User: The target is protein TonB from Chromatiaceae, possibly just one domain of it.

Target sequence: MHAGTTPSKRTESRTEQTGVDRPARPIAGNPPPRYPRRARRQGVEGRVLIRVVVGADGRVGATTLIESSGHRLLDDAALRAVARWRFAPAWQAGRAVAAQLTVPVIFRLESG

Starting binder sequence: MPDNIAFTGGIPDVKPENYTDEELEKIALKFFKKFAKEYGFEYSENAVFDVEYDDEDGGLYFAFLEDLKKKR

Backbone model:
Amino acid sequence: MHAGTTPSKRTESRTEQTGVDRPARPIAGNPPPRYPRRARRQGVEGRVLIRVVVGADGRVGATTLIESSGHRLLDDAALRAVARWRFAPAWQAGRAVAAQLTVPVIFRLESG
Amino acid sequence: MPDNIAFTGGIPDVKPENYTDEELEKIALKFFKKFAKEYGFEYSENAVFDVEYDDEDGGLYFAFLEDLKKKR
Repeated sequence: MHAGTTPSKRTESRTEQTGVDRPARPIAGNPPPRYPRRARRQGVEGRVLIRVVVGADGRVGATTLIESSGHRLLDDAALRAVARWRFAPAWQAGRAVAAQLTVPVIFRLESG
Repeated sequence: MPDNIAFTGGIPDVKPENYTDEELEKIALKFFKKFAKEYGFEYSENAVFDVEYDDEDGGLYFAFLEDLKKKR
């Protein structure tokens, strides 16, 4: 015998942080950063990793330097360029959602 | 898991006055192909480089953004 009330609740506490069905992706027309002139003269090279928050509208919200190249000239050039990029937004459950991704930016010299 | 990489390269000791613009683009492409092989990914055969040479300090510089696919 059980008390016949409404079913036990299961609070609909969902995933507060959800994964996405389709990740955000940068569009093909985004310009990469140019090699900064001072970096050219100093002969510095490296890789910058940037975490990018992409809104549901495909615009860049926040950028975070995950890995510095070791040279602020390169780091600043990469951050500035990526901040102007546009993205196809991520999708979850049939709607566009905010998401984040990591973008590598590489600066290389040959024979230098 | 990024699907794109931004690549910016330079060859500081190339003398641009010794080459046509077409030759400079071939040099940049050759360097990029070497890079792609070194890191093990594919690129479009129709990739377009933004090529520049430095009139003051010399050298050939170029930038590239591509959807990258790993080779197996």

Advisor: The structures and binding effects here are computed rather than measured, so they may be mistaken.

User: Does mutating the binder from K to E at position 34, E to G at 52 and L to P at 65 reduce its hold?

Advisor: Yes, the predicted hold is greatly reduced, and the starting design remains the incumbent. Originally, helix residue K34 pairs with target E110, strand residue E52 pairs with target R34 and R40, and strand residue L65 touches target N30 and W85. The mutant cannot be placed reliably. Lost charge pairing could contribute, as could glycine and proline destabilizing the strands.

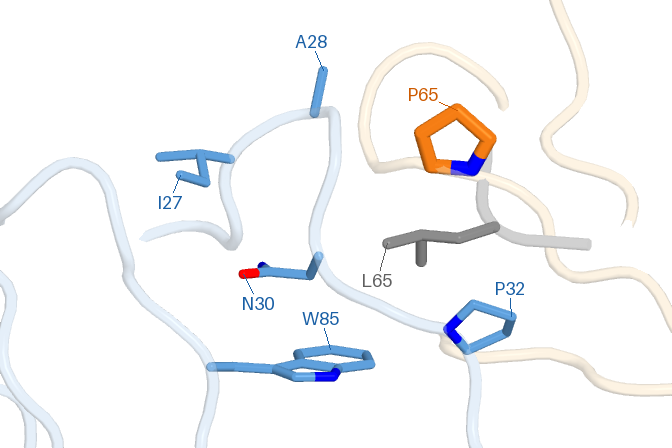
L to P at position 65 near target N30 and W85, with the old side chain gray, the new one orange and target residues blue. The close-ups each come from a single predicted structure, whose polar contacts are dashed; the description keeps to bonds found in a majority of the models.

User: With A to I at position 6, T to V at 8 and G to A at 10, is affinity lost or gained?

Advisor: Neither, by prediction, so the incumbent stays. All lie in the binder's first strand, which keeps its backbone hydrogen bonds along target P104 to E110. I6 retains target W85 and V105 but loses P33. V8 trades threonine's hydrogen bond to target P33 for nonpolar contact, and A10 reaches target Y35 and R40. Gains and losses may cancel.

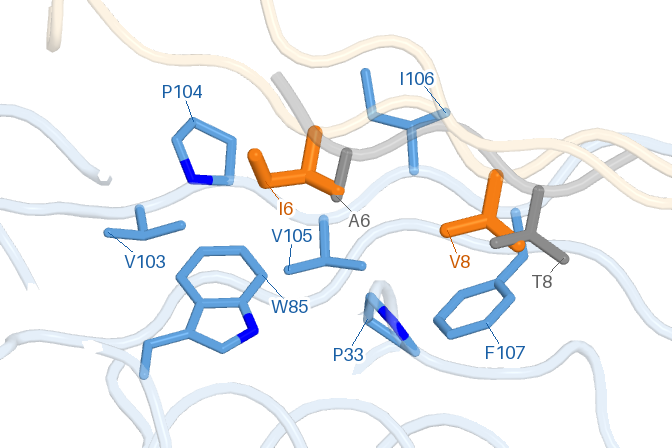
T to V at position 8 and A to I at 6, with target P33, W85 and F107.

User: What happens to binding with F to Y at position 31 and E to Q at 52?

Advisor: Predicted binding gets weaker, and neither mutation is kept. In the helix, Y31 gains a hydrogen bond to target S111's backbone but loses phenylalanine's contact with R108. Neutral Q52 gives up the salt bridges to target R34 and R40, a plausible cost on this positively charged surface.

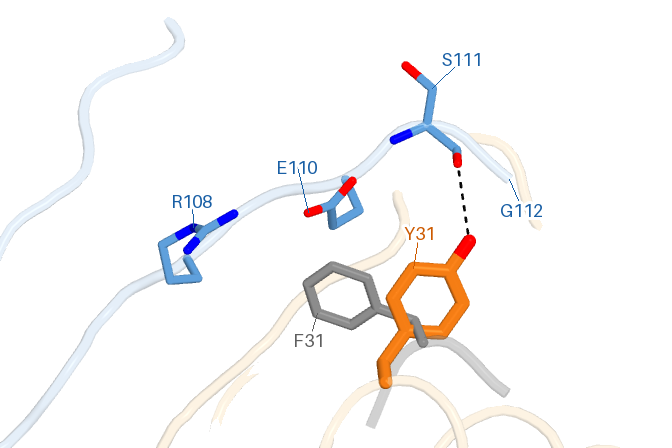
F to Y at position 31, with target R108, E110 and S111.

User: How would binding shift with A to V at position 6 and K to N at 34?

Advisor: It would probably strengthen, making this design the incumbent. V6 keeps alanine's contacts with target P33, W85 and V105, and may fill that nonpolar patch better while favoring a strand. N34 loses the salt bridge to target E110, so that pairing appears dispensable. Neither mutation is tested alone.

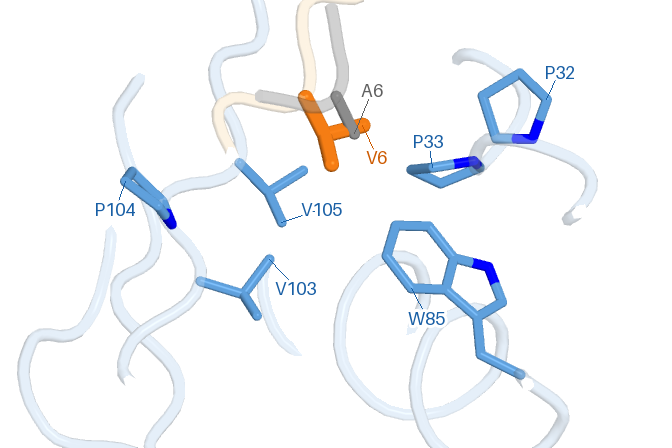
A to V at position 6, with target P33, W85 and V105.

User: Does N to L at position 4, with V to I at 6 and T to V at 8, loosen the hold?

Advisor: No, the predicted hold becomes firmer, and all three join the incumbent. In the first strand, N4 touches only target V103, whereas L4 also reaches P26, F87 and L101. I6 adds target V103, and V8 stays against P33, Y35 and F107 without threonine's hydrogen bond. Broader hydrophobic burial is a likely explanation, though the credit cannot be divided.

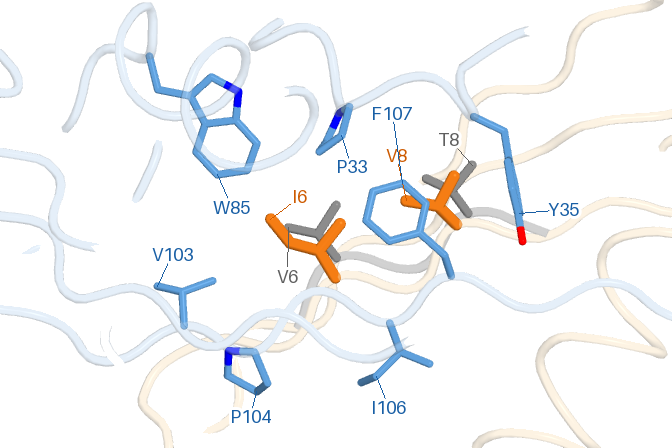
V to I at position 6 and T to V at 8, with target P33, W85, V103 and F107.

User: Does L to V at position 4 with I to D at 6 lose or gain affinity?

Advisor: It loses a great deal of predicted affinity and is discarded. No dependable binding arrangement emerges. Aspartate would put a charge where I6 nestles among target P33, W85, V103 and V105, which is probably costly. The shorter V4 may also fall short of leucine's partners.

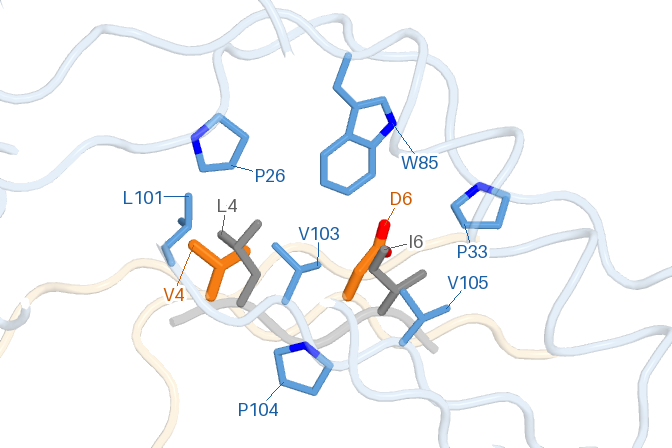
I to D at position 6 and L to V at 4, with target P26, W85 and V103.

User: What if we go with Y to E at position 39, A to Y at 63 and K to Q at 70?

Advisor: Predicted binding is roughly unchanged, so the incumbent stands. Helix position 39 loses contact with target I106, while Y63, in the third strand, extends from target P32 to P33. Loop residue Q70 still touches target R25 without lysine's like charge. These effects may be small or offsetting.

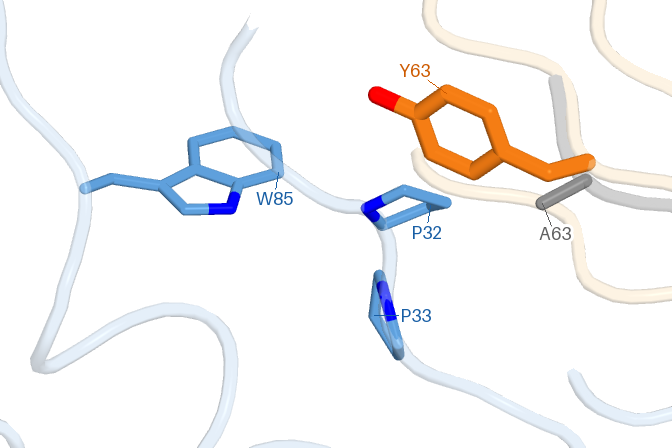
A to Y at position 63, with target P32, P33 and W85.

User: How would binding respond to D to S at position 54 and Y to G at 61?

Advisor: It would likely weaken, so both are dropped. In the second strand, D54 forms salt bridges with target R37 and R40; in the third, Y61 rests against target Y35 and R40. Their replacements only graze R40. Losing either the charge or the aromatic surface could explain it.

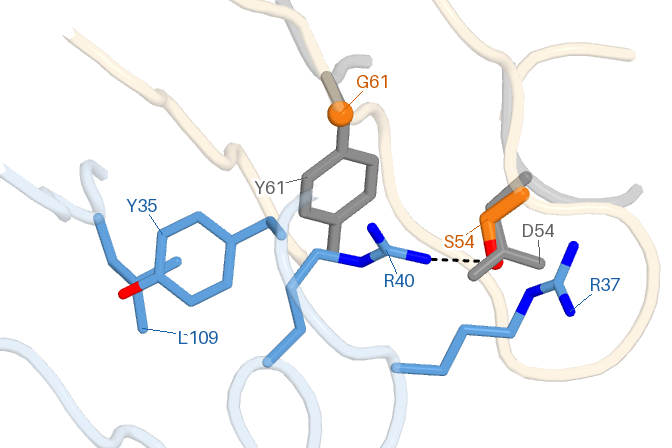
Y to G at position 61 and D to S at 54, with target Y35, R37 and R40.

User: Does L to G at position 4 with V to F at 8 reduce the hold?

Advisor: Yes, the modelled hold falls sharply, and the incumbent stays. G4 abandons the hydrophobic cluster of target P26, F87, L101 and V103. F8 keeps its backbone hydrogen bonds and adds target R34 and V105. The emptied cluster seems the likelier cause, although the ring may also fit poorly.

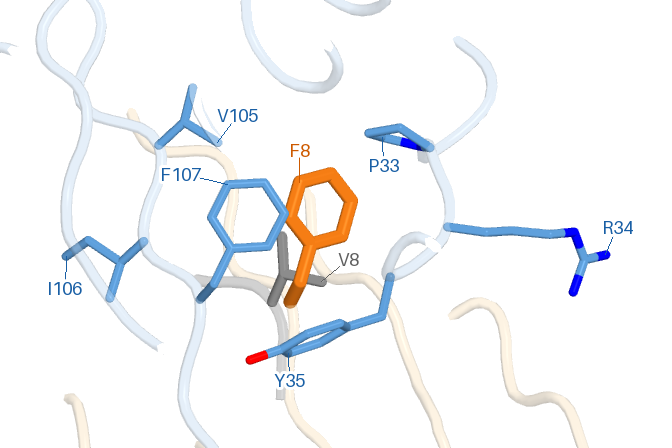
V to F at position 8, with target P33, Y35 and F107.

User: Is affinity lost or gained with D to L at position 3, E to D at 38 and Y to V at 39?

Advisor: Predicted affinity is lost, and none is kept. Loop residue D3 touches target L101 and hydrogen bonds to T102, while helix residues E38 and Y39 meet target R108 and I106, respectively. No replacement maintains steady contact. Since an earlier design tolerates losing Y39, suspicion falls more on D3's bonds and E38's salt bridge.

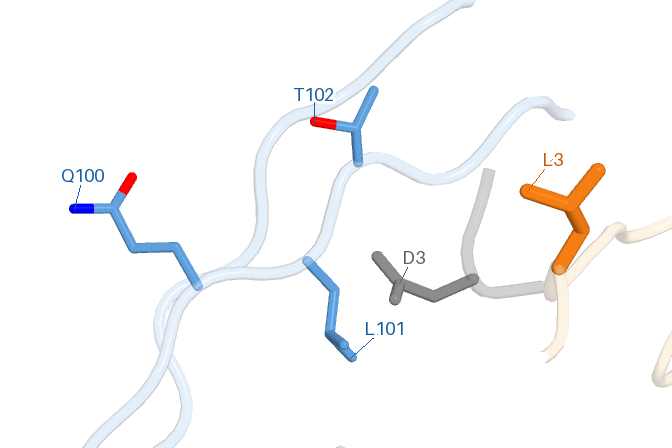
D to L at position 3, with target Q100, L101 and T102.

User: What happens with G to W at position 10 and D to Y at 54?

Advisor: Binding is predicted to weaken, leaving the incumbent in place. W10 keeps the backbone bonds and adds contact with target Y35, R40 and L109. Y54 touches target R34 but forfeits the salt bridges to R37 and R40. This again suggests that the acid matters, though tryptophan's bulk could also hurt.

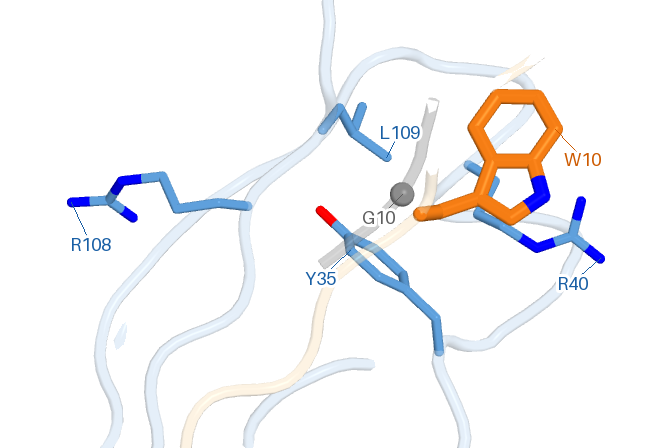
G to W at position 10, with target Y35, R40 and L109.

User: How would binding shift with D to E at position 3 and A to L at 63?

Advisor: It would likely weaken, so neither carries forward. E3 keeps the charge but loses target L101 and T102, and binder L4 slips from target F87 and L101. L63 adds target P33, as tyrosine does in an earlier, tolerated design. That points toward aspartate's short geometry mattering at position 3.

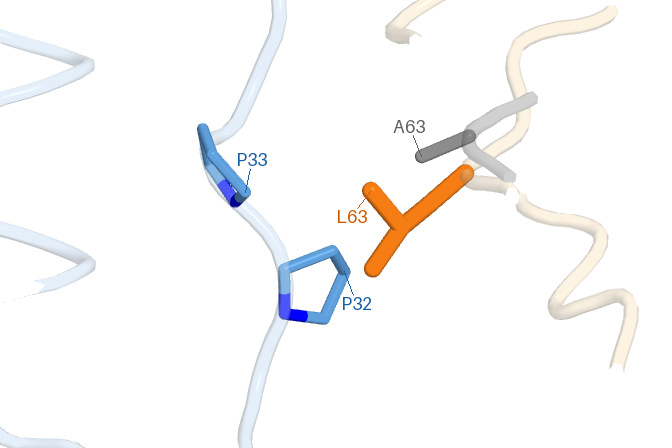
A to L at position 63, with target P32 and P33.

User: Does L to M at position 4 with V to M at 8 lessen the hold?

Advisor: No, the predicted hold is about the same, and the incumbent remains. M4 keeps target P26 and V103 but not F87 or L101. M8 swaps target Y35 for R34 while retaining P33 and F107. Flexible, nonpolar methionine apparently covers enough of both patches.

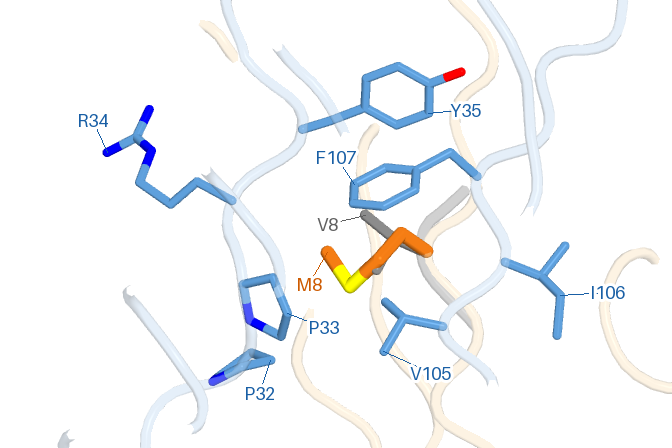
V to M at position 8, with target P33, R34 and F107.

User: Does I to L at position 6 with L to F at 65 lose or gain affinity?

Advisor: The prediction shows no real difference, so the incumbent stays. L6 loses target V103 but keeps P33, W85 and V105. F65 adds target A28 to leucine's P26 and W85. Both sites remain hydrophobic, which may matter more than exact shape.

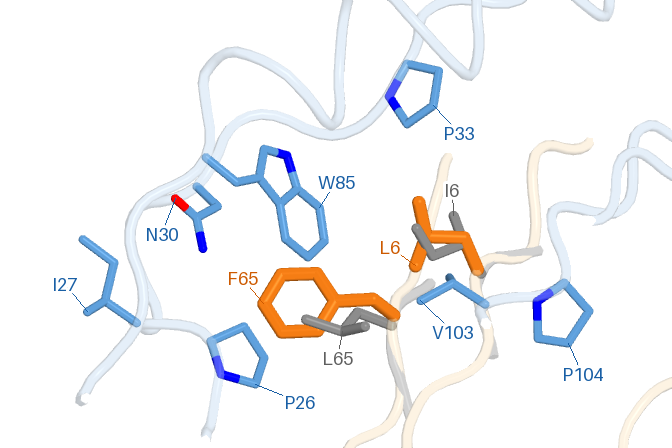
I to L at position 6 and L to F at 65, with target P26, P33 and W85.

User: What happens to binding with I to V at position 5 and G to A at 10?

Advisor: It gets weaker in the prediction, and both are dropped. In the first strand, V5 keeps target P104 but loses I106. A10 reaches target Y35 and R40, while binder Y61 loses Y35 and binder E52 loses R40. Crowding is possible, but A10 appears in an earlier neutral design, so the cause is unclear.

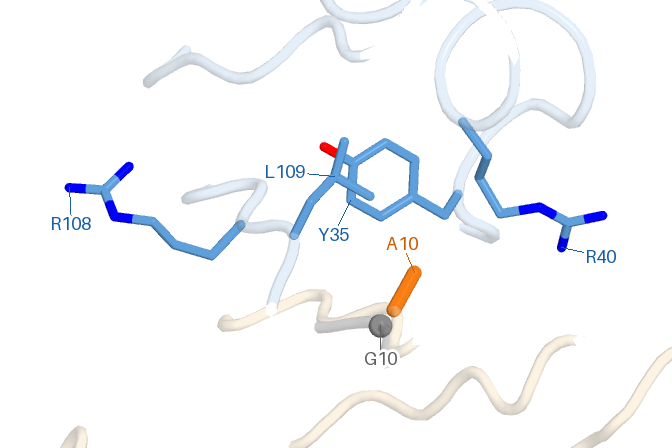
G to A at position 10, with target Y35 and R40.

User: How would binding change with F to D at position 7 and F to L at 35?

Advisor: It would likely weaken greatly, so the incumbent holds. Strand residue F7 lies against target I106 and R108, whereas D7 only brushes I106 and forms no salt bridge with R108. In the helix, L35 touches target R108 instead of I106. The phenylalanines probably provide nonpolar cover for I106 and may also support the binder's fold.

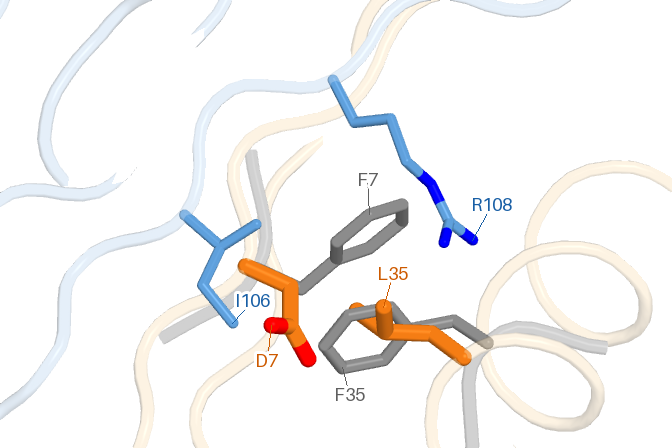
F to L at position 35 and F to D at 7, with target I106 and R108.

User: Does F to Q at position 31 with K to T at 69 reduce the hold?

Advisor: No, the predicted hold becomes firmer, and this becomes the incumbent. Q31 touches target E110 as phenylalanine does, and loop residue T69 touches target P23 as lysine does, while binder I5 loses target P104 and I106. These contacts do not explain the gain. Removing a positive charge near an arginine-rich target might help.

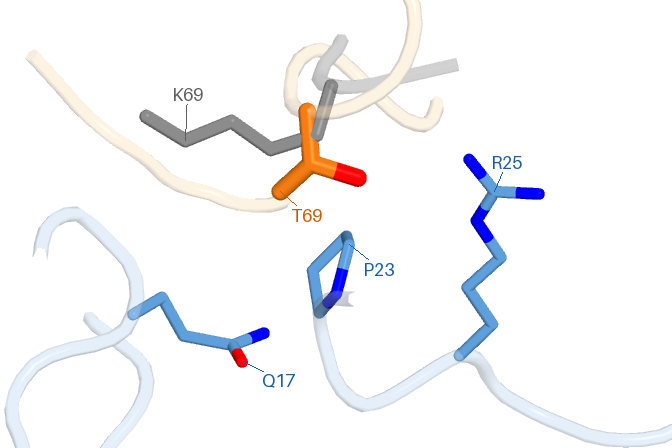
K to T at position 69, with target Q17, P23 and R25.

User: Which design is best overall?

Advisor: That incumbent, which is predicted to bind far better than the start. It carries the mutations to L4, I6, V8, Q31, N34 and T69.

Its sequence: MPDLIIFVGGIPDVKPENYTDEELEKIALKQFKNFAKEYGFEYSENAVFDVEYDDEDGGLYFAFLEDLTKKR

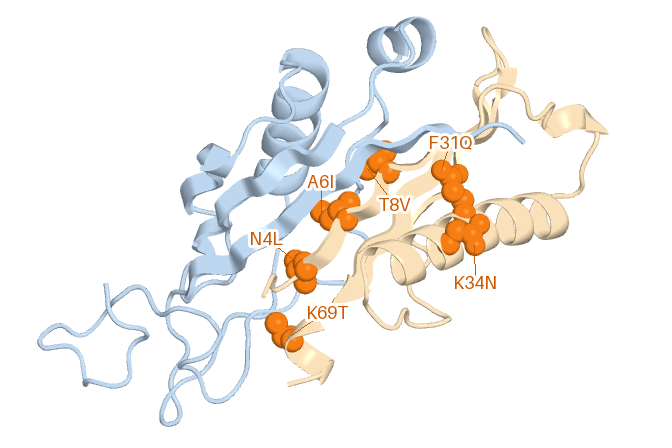
The final complex, with the target pale blue, the binder pale orange and side chains that differ from the start as orange spheres.

User: What does this target want from a binder?

Advisor: The predictions favor a strand paired with target P104 to E110, with D3 securing one end at target T102. They favor nonpolar side chains along it: leucine or methionine at 4, isoleucine or leucine at 6 against target W85, and valine or methionine at 8 against target F107. Binder F7 and F35 cover target I106, and glycine remains the safest choice at 10.

Around that strand, they favor acids at binder positions 38, 52 and 54 facing target R108, R34, R37 and R40, with Y61 against target Y35 and a hydrophobic residue at 65. Polar residues suit 31, 34 and 69.

They disfavor charges at 6 or 7, glycine at 4 or 61, proline at 65, replacing D3 and removing the acids. Because every design combines mutations, each of these preferences remains an inference.